The binder, an antibody Fv, covers a lysine-rich helix and its neighbouring loops on a eukaryotic ubiquitin-related modifier 1 homolog.

Target sequence: MVWVYLQFSGGLETLFDNVKSHKVDIPSKKPDRTTVKSVVSYIQKKMLKKNPEMFLKGKELRPGILVLINDIDWELGGKEECIVESNDVVLFLSTLHGG

Starting Fv: VH: EVKLHQSGAELVNPGASVKISCKAPGYTFTLSEIEWVKQRPGHGLEWIGEILTNTGSTNYNEKFKDKATFTADTSSNTAYMQLSSLTSDDSAVYYCAKSPWDYWGQGTTVTVSS VL: DIELTQSPSSMYASLGERVTITCKASQDDVDVDNWFQQKPGKSPKTLIYHTDELADGVPSRFSGSGSGQDYSLIISSLEFEDMGIYYCLQFQYGIATFGGGTKLELK

A model of the two together, with the target as the first chain:
Amino acid sequence: MVWVYLQFSGGLETLFDNVKSHKVDIPSKKPDRTTVKSVVSYIQKKMLKKNPEMFLKGKELRPGILVLINDIDWELGGKEECIVESNDVVLFLSTLHGG
Amino acid sequence: EVKLHQSGAELVNPGASVKISCKAPGYTFTLSEIEWVKQRPGHGLEWIGEILTNTGSTNYNEKFKDKATFTADTSSNTAYMQLSSLTSDDSAVYYCAKSPWDYWGQGTTVTVSS
Amino acid sequence: DIELTQSPSSMYASLGERVTITCKASQDDVDVDNWFQQKPGKSPKTLIYHTDELADGVPSRFSGSGSGQDYSLIISSLEFEDMGIYYCLQFQYGIATFGGGTKLELK
């Protein structure tokens, strides 16, 4: 079991009743292999109850959402394959803007 | 092998309620997500819903939202399902399982007398 | 809501045959994550996680596959102990759905 803080911003918080930060336990058979992909799967299955198209494109994270792990861009750690550990803060920020 | 332990069989009158417990006997572990499943004799599996025991958050199958109520006692590592206003259609075996479905309870048979 | 249609509902097969059980989702934005085996009088047993990952202790003759709306459980060479009822499952958007089950009987 790996526990993390999930944060949502840039309008994404509206998908989760405007609660910006969530402490969650990510089920894992192999805790040392819990990734951002695992976190996205958890959100999709357990938390995302409305307007899933604002967060997902198909089964993957929608383009235009930035992911920061402890304030570090997930690109530096391999995006979906980034390992998450207990006490990590994972921020999902929508960068889609009008005009 | 870790298995979840459910409370014993229940024989109850129509209109009554029953509360089924689900616990990991002999072990202490965090119950984080408990699934509840119904199976009537000769029928398939039906998902009733789940409870996320660390938050108390619940998700119910719409069919069961007025029938089942989930609670959990984290100090005793036990999840509960209460079934209310029982009818003969509620006679079934009820299972609990720990997400991601790797541990199942032995089942609790509920029989509603006619 | 999401429906899973399992096919066939029952079948007979001989020892050593390749058996395929299918599960069709009503929508293409869900995963059929799990497959279960249930023998009479017993709790279900998990065979497959994440569409194609074998659970611990499950013989390698079992495999899962699928994407989009179409998913399968395959037994490459049927053994006597494989008789029982098989269920698929999806879990999406806070809601789980079981398939209707496939009863596998020895010919």
């Amino acid at each position: 079991m790996v526990w993390v803080y999930l944060q949502f911003s840039g309008g994404l918080e509206t998908l989760f009743d405007n609660v910006k930060s969530h402490k969650v336990d990510i089920p894992s058979k192999k805790p040392d292999r819990t990734t951002v992909k695992s976190v996205v799967s958890y959100i999709q299955k357990k938390m995302l109850k409305k307007n899933p198209e604002m967060f997902l494109k198909g089964k993957e994270l929608r383009p235009g959402i930035l992911v920061l792990i402890n304030d570090i861009d997930w690109e530096l750690g391999g995006k979906e394959e980034c390992i998450v550990e207990s006490n990590d803060v994972v921020l999902f920020l929508s960068t889609l803007h009008g005009g | 092998e870790v298995k979840l332990h459910q409370s014993g069989a229940e024989l109850v009158n129509p209109g009554a309620s029953v509360k089924i417990s689900c616990k990991a006997p002999g072990y202490t572990f965090t119950l984080s997500e408990i699934e509840w499943v119904k199976q009537r004799p000769g029928h398939g599996l039906e998902w009733i819903g789940e409870i996320l025991t660390n938050t108390g958050s619940t998700n119910y199958n719409e069919k069961f939202k007025d029938k089942a109520t989930f609670t959990a006692d984290t100090s005793s590592n036990t999840a509960y399902m209460q079934l209310s206003s029982l009818t003969s259609d509620d006679s079934a075996v009820y299972y609990c399982a720990k997400s991601p479905w790797d541990y199942w309870g032995q089942g609790t048979t509920v029989t509603v007398s006619s | 809501d999401i429906e899973l249609t399992q096919s066939p509902s029952s079948m007979y097969a001989s020892l050593g045959e390749r058996v395929t059980i299918t599960c069709k989702a009503s929508q293409d934005d869900v995963d059929v994550d799990n497959w279960f085996q249930q023998k009479p009088g017993k709790s279900p047993k998990t065979l497959i996680y994440h569409t194609d990952e074998l659970a611990d202790g499950v013989p390698s003759r079992f495999s899962g596959s699928g994407s989009g709306q179409d998913y399968s459980l395959i037994i490459s060479s049927l053994e006597f102990e494989d008789m029982g009822i098989y269920y698929c499952l999806q879990f999406q958007y806070g809601i789980a759905t079981f398939g209707g089950g496939t009863k596998l009987e020895l010919k």

All structures and binding outcomes here are computed rather than measured. Numbering is sequential along each chain; binder residues are marked VH or VL, and unmarked residues are the target's.

Initially, VH E33, VH E35 and VH E50 surround K46, VL D33 pairs with K45, and VL D31 pairs with K59, while CDR-L3 hydrogen-bonds to the helix backbone. Each design is made from, and compared with, the best so far, called the baseline.

## Design 1

VL D31W + VL Y93L is predicted to be deleterious. Tryptophan gives up the charge facing K59, and leucine replaces the ring lying against L48 and P52. Either loss could matter, but the variant cannot be placed reliably, so its contacts are unknown.

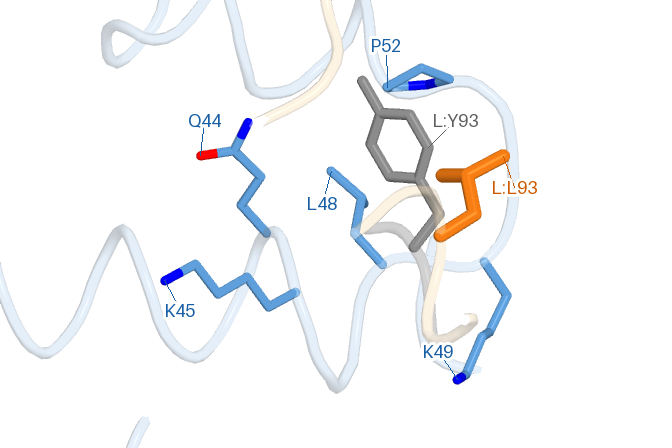
VL Y93L near Q44, L48 and P52, with the old side chain gray, the new one orange and target residues blue. Throughout, dashed lines are the polar contacts of just the one model drawn; some don't hold up in repeat predictions, and the text doesn't count them.

## Design 2

VH S99Y + VL F91Y scores above the baseline and replaces it. In CDR-H3, serine only grazes K46, whereas tyrosine reaches P27, Y42 and K46, plausibly filling vacant space. VL 91 rests against K45 and K46 with either ring, although its contribution is not isolated.

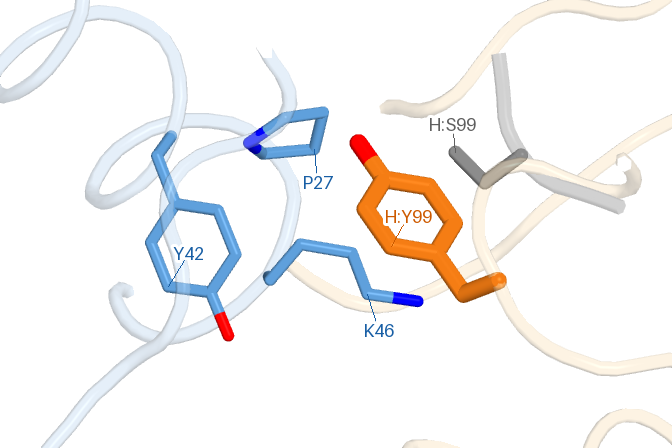
VH S99Y beside P27, Y42 and K46.

## Design 3

VH E33P + VL D56Y + VL G94R is strongly disfavored by the calculation. Proline forfeits the salt bridge to K46 and hydrogen bond to Y42, while VL Y56 loses the pairing with K29. VL R94 keeps the backbone bond to K45 but brings positive charge near K49. Each swap appears to erode charge complementarity.

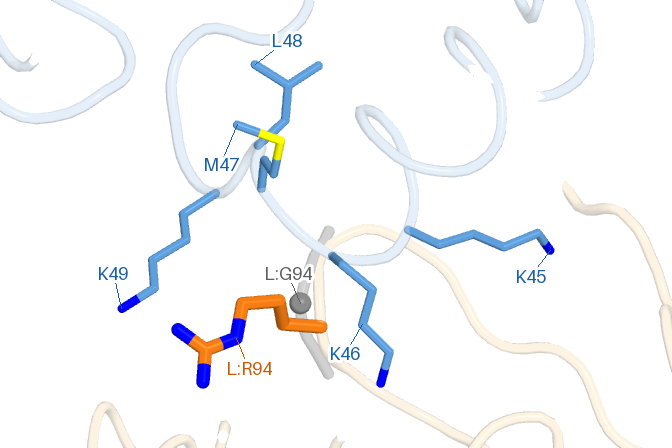
VL G94R beside K45, K46 and K49.

## Design 4

VL A55E + VL Y91E + VL G94M is predicted to boost binding and becomes the baseline. New salt bridges link VL E55 in CDR-L2 to K29 and VL E91 in CDR-L3 to K46. Methionine preserves the backbone bond to K45 and adds uncharged packing against K46, M47 and K49. Together these gains seem to outweigh a lost hydrogen bond between VH N59 and K49.

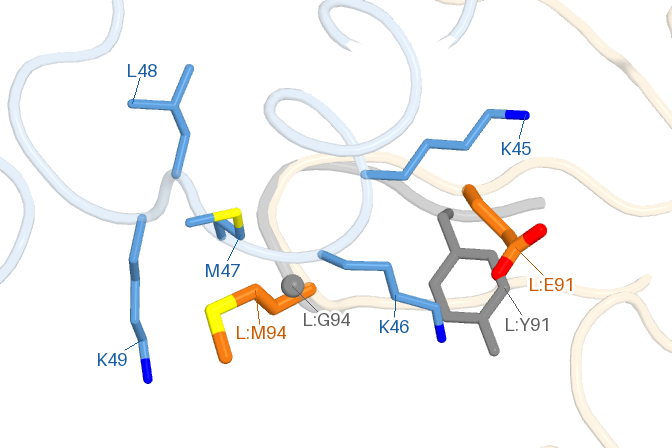
VL G94M + VL Y91E along target residues K45 to K49.

## Design 5

VH Y99R + VL D33M + VL M94E scores far below the baseline. No dependable binding geometry emerges. Possible causes include positive charge replacing the ring beside K46, removal of the acid facing K45, and loss of methionine's nonpolar packing.

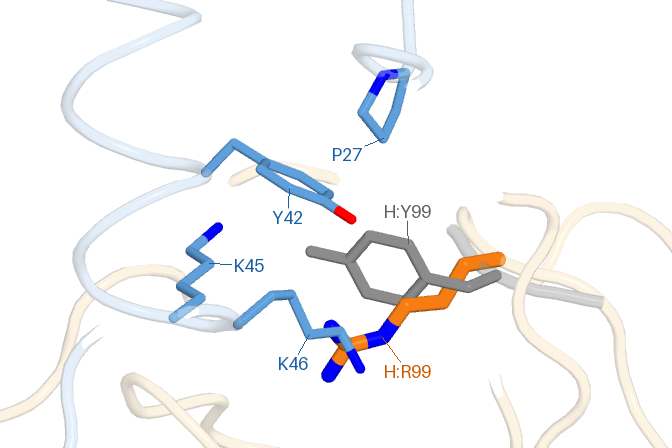
VH Y99R overlaid on the baseline pose near P27, Y42 and K46.

## Design 6

VH L31I + VL Q92R + VL Y93H is less likely to bind, by the model. Histidine keeps the backbone bond to Q44 and contact with P52 but no longer reaches L48. The other positions are peripheral before and after, so reduced packing or added positive charge may be responsible.

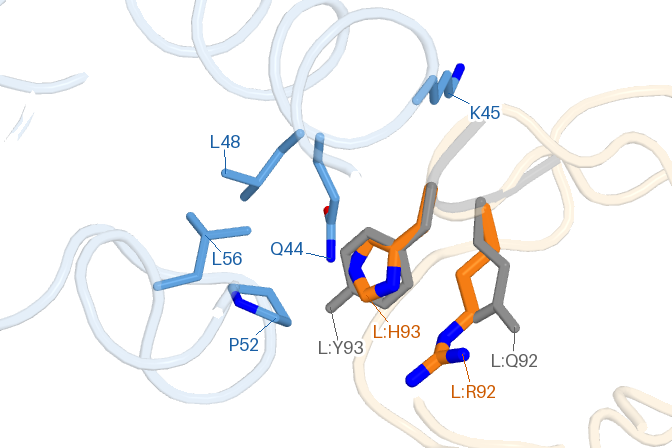
VL Y93H + VL Q92R near Q44, K45, L48 and P52.

## Design 7

VL D28P + VL E91G + VL Y93F is predicted to be neutral and is not retained. Phenylalanine still covers L48 and P52, suggesting that the hydroxyl is dispensable, and proline removes only a glancing contact with K59. Glycine loses the salt bridge to K46 without evident net cost, perhaps because the VH acids remain.

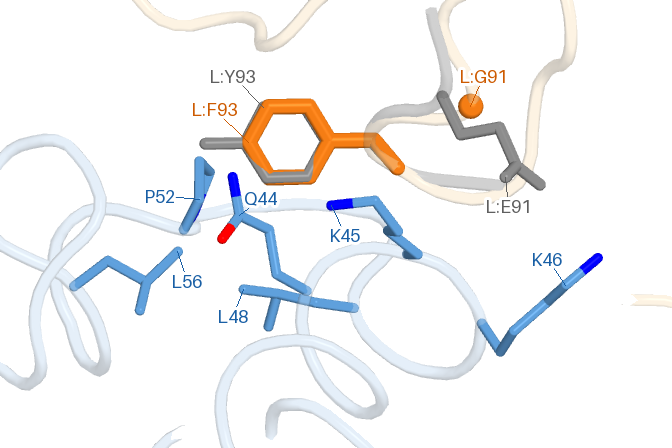
VL Y93F + VL E91G near K45, K46, L48 and P52.

## Design 8

VH F29L + VL D33E + VL I95K is favored by the calculation and carried forward. The longer acid in CDR-L1 keeps the salt bridge to K45, possibly with better geometry. VL K95 merely brushes K45, and VH 29 stays off the target. The contacts do not clearly explain the gain, especially as VL D29 loses its hold on Q44 and G58.

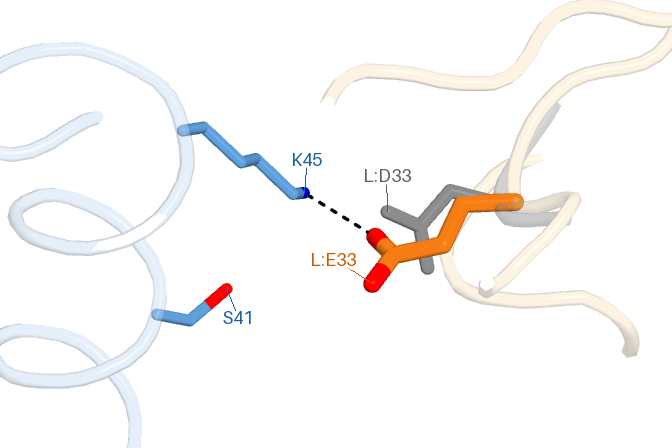
VL D33E beside S41 and K45.

## Design 9

VH Y99W + VH P100S + VL Y49L is predicted to diminish binding sharply. Tryptophan retains P27 but trades Y42 and K46 for M1 and S28, suggesting that the larger ring fits tyrosine's site poorly. Serine also loosens contact with P27, and the framework leucine loses the packing against K29.

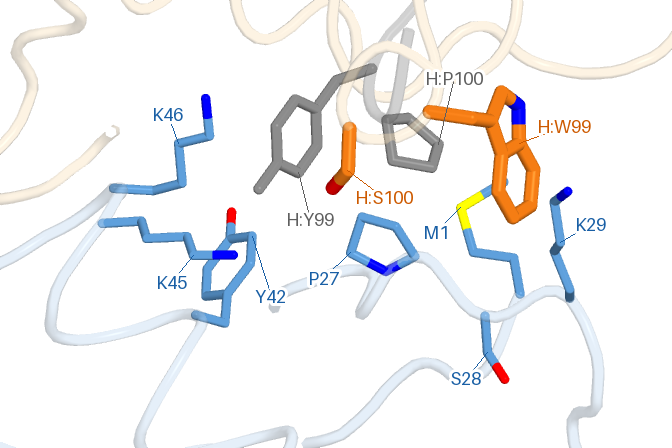
VH Y99W + VH P100S among M1, P27, S28, Y42 and K46.

## Design 10

VH L52I + VH Y99S + VL D29S is predicted to be strongly deleterious. Returning VH 99 to serine undoes its packing against P27, Y42 and K46, consistent with the proposed role of the ring. The other swaps affect marginal contacts, and a backbone hydrogen bond from VL S29 to Q44 apparently fails to compensate.

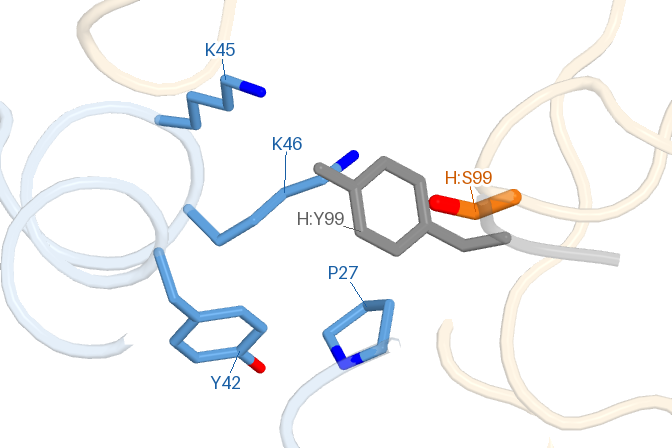
VH Y99S beside P27, Y42 and K46.

## Design 11

VL D31E + VL Y49D + VL K95E scores below the baseline. VL E31 still pairs with K59, VL E95 remains peripheral, and VL D49 exchanges packing against K29 for a salt bridge. However, VH D102 loses its bridge to K29, and VH E33 its bridge to K46. Extra acids may simply compete for lysines that already have partners.

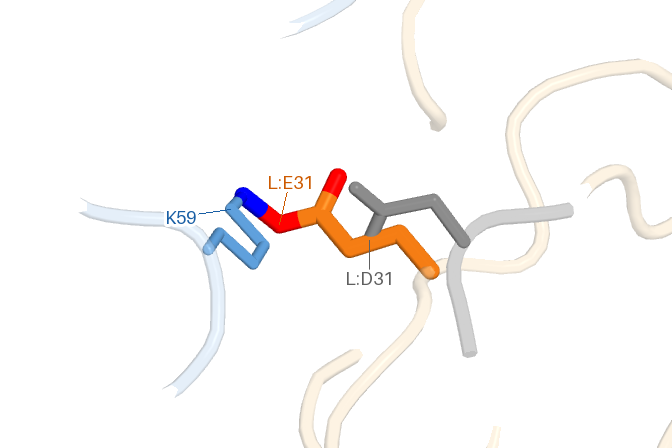
VL D31E beside K59.

## Design 12

VH S32Y + VH Y99V + VH P100D is disfavored by the calculation. The new CDR-H1 tyrosine lies against M1 and hydrogen-bonds to D25. In CDR-H3, though, valine reaches only P27, and aspartate gives up proline's close contact with that residue. Gains at the rim seem insufficient to offset thinner central packing.

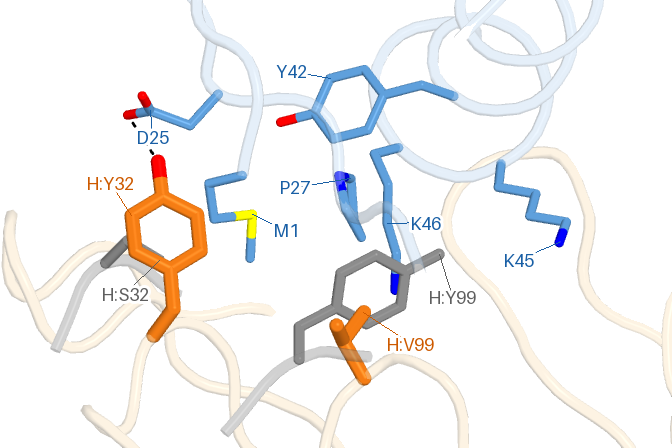
VH Y99V + VH S32Y near M1, D25, P27, Y42 and K46.

## Design 13

With VL M94P + VL K95L, the Fv is much less likely to bind, by the model. Its placement is uncertain. Proline removes the long side chain spanning K46 to K49 and, being rigid and lacking an amide hydrogen, could disrupt the backbone bond to K45. Leucine's effect cannot be separated.

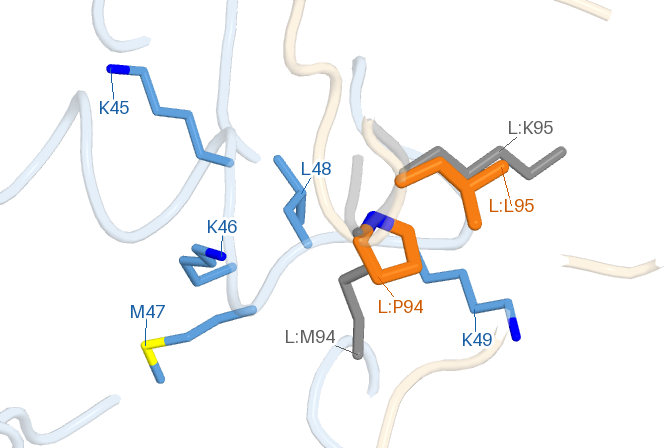
VL M94P + VL K95L overlaid on the baseline pose beside K45 to K49.

## Design 14

VH E35S + VL Y49K scores far below the baseline. Serine abandons a salt bridge to K46. Lysine replaces the ring supporting K29 with a like charge that hardly engages it, and the bridge from VH D102 to K29 also disappears. Both target lysines thus appear less well accommodated.

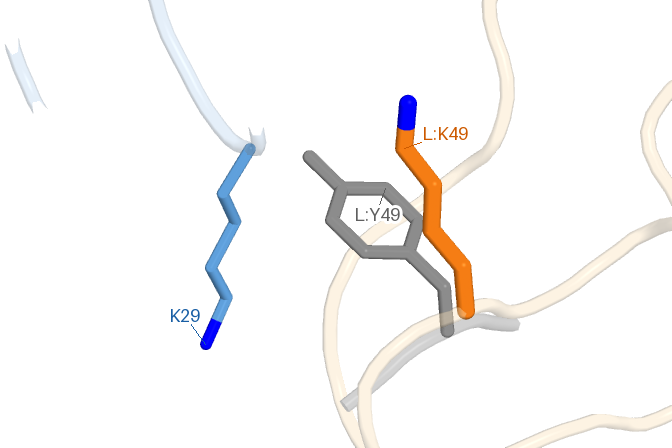
VL Y49K beside K29.

## Design 15

VH S32Y + VH E33D + VL M94W is predicted to diminish binding greatly. The shorter acid might fall short of Y42 and K46, and tryptophan might crowd the end of the helix. Without a trustworthy model of the complex, both explanations remain conjecture.

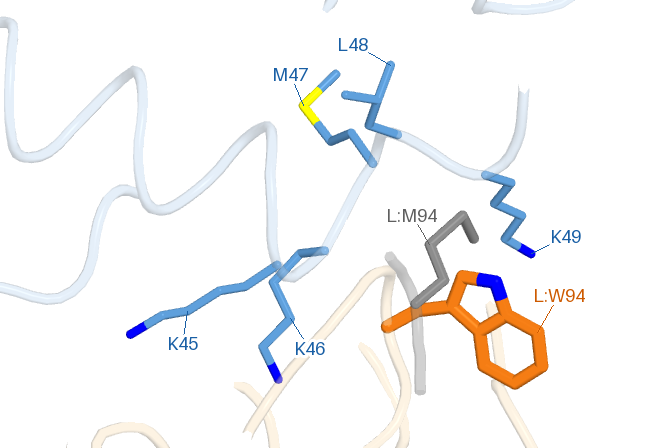
VL M94W near K46, M47, L48 and K49.

## Design 16

VH E33L + VH E35Q + VL E33W is predicted to be deleterious. The VH swaps remove salt bridges to K46, although leucine still leans against it, and tryptophan loses the bridge to K45. Uncharged side chains appear to be poor substitutes for this group of acids.

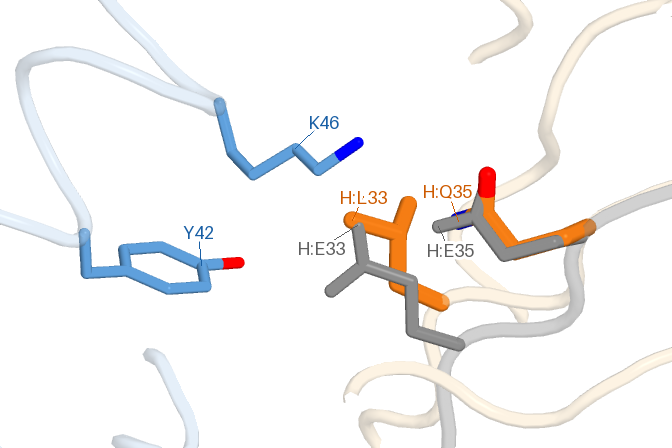
VH E33L + VH E35Q beside Y42 and K46.

## Design 17

VH S32R + VL Y93K is strongly disfavored by the calculation. Arginine gains a salt bridge to D25, but lysine keeps only the backbone bond to Q44, surrendering the ring's packing against Q44, L48 and P52. A flexible cation probably suits this largely nonpolar patch poorly.

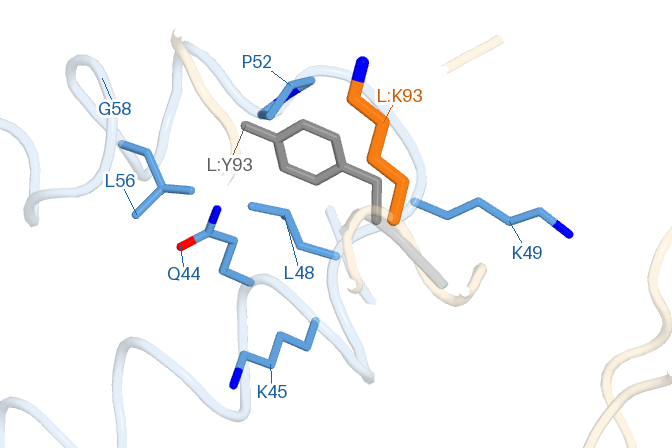
VL Y93K near Q44, L48 and P52.

## What the predictions favor

Design 8 is the best overall, carrying VH F29L + VH S99Y and VL D33E + VL A55E + VL F91E + VL G94M + VL I95K. It scores far above the start, and its predicted interface is moderately confident.

Final Fv: VH: EVKLHQSGAELVNPGASVKISCKAPGYTLTLSEIEWVKQRPGHGLEWIGEILTNTGSTNYNEKFKDKATFTADTSSNTAYMQLSSLTSDDSAVYYCAKYPWDYWGQGTTVTVSS VL: DIELTQSPSSMYASLGERVTITCKASQDDVDVENWFQQKPGKSPKTLIYHTDELEDGVPSRFSGSGSGQDYSLIISSLEFEDMGIYYCLQEQYMKATFGGGTKLELK

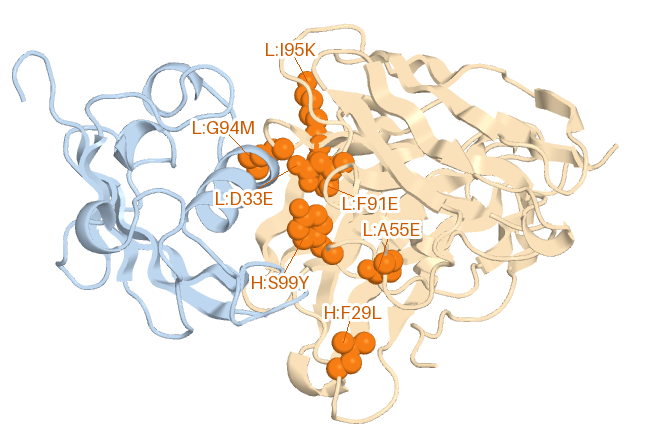
The final complex, with the target pale blue, the binder pale orange and side chains differing from the start as orange spheres.

The predictions favor well-placed acids facing the target's lysines: VH E33, VH E35 and VH E50 at K46, VL E33 at K45, VL D31 at K59, and VL E55 and VH D102 at K29. VL E91 also pairs with K46 but appears dispensable.

For packing, they favor tyrosine at VH 99 against P27, Y42 and K46, proline at VH 100 against P27, and tyrosine at VL 49 against K29. In CDR-L3, the preference is for tyrosine or phenylalanine at VL 93 and a flexible, uncharged methionine at VL 94, with backbone bonds to Q44 and K45 intact.

The calculation disfavors stripping the VH acids around K46, crowding in further acids, resizing VH 99, placing cations at the packing positions, and putting proline or tryptophan at VL 94. Because every design combines swaps, these positional preferences remain inferences.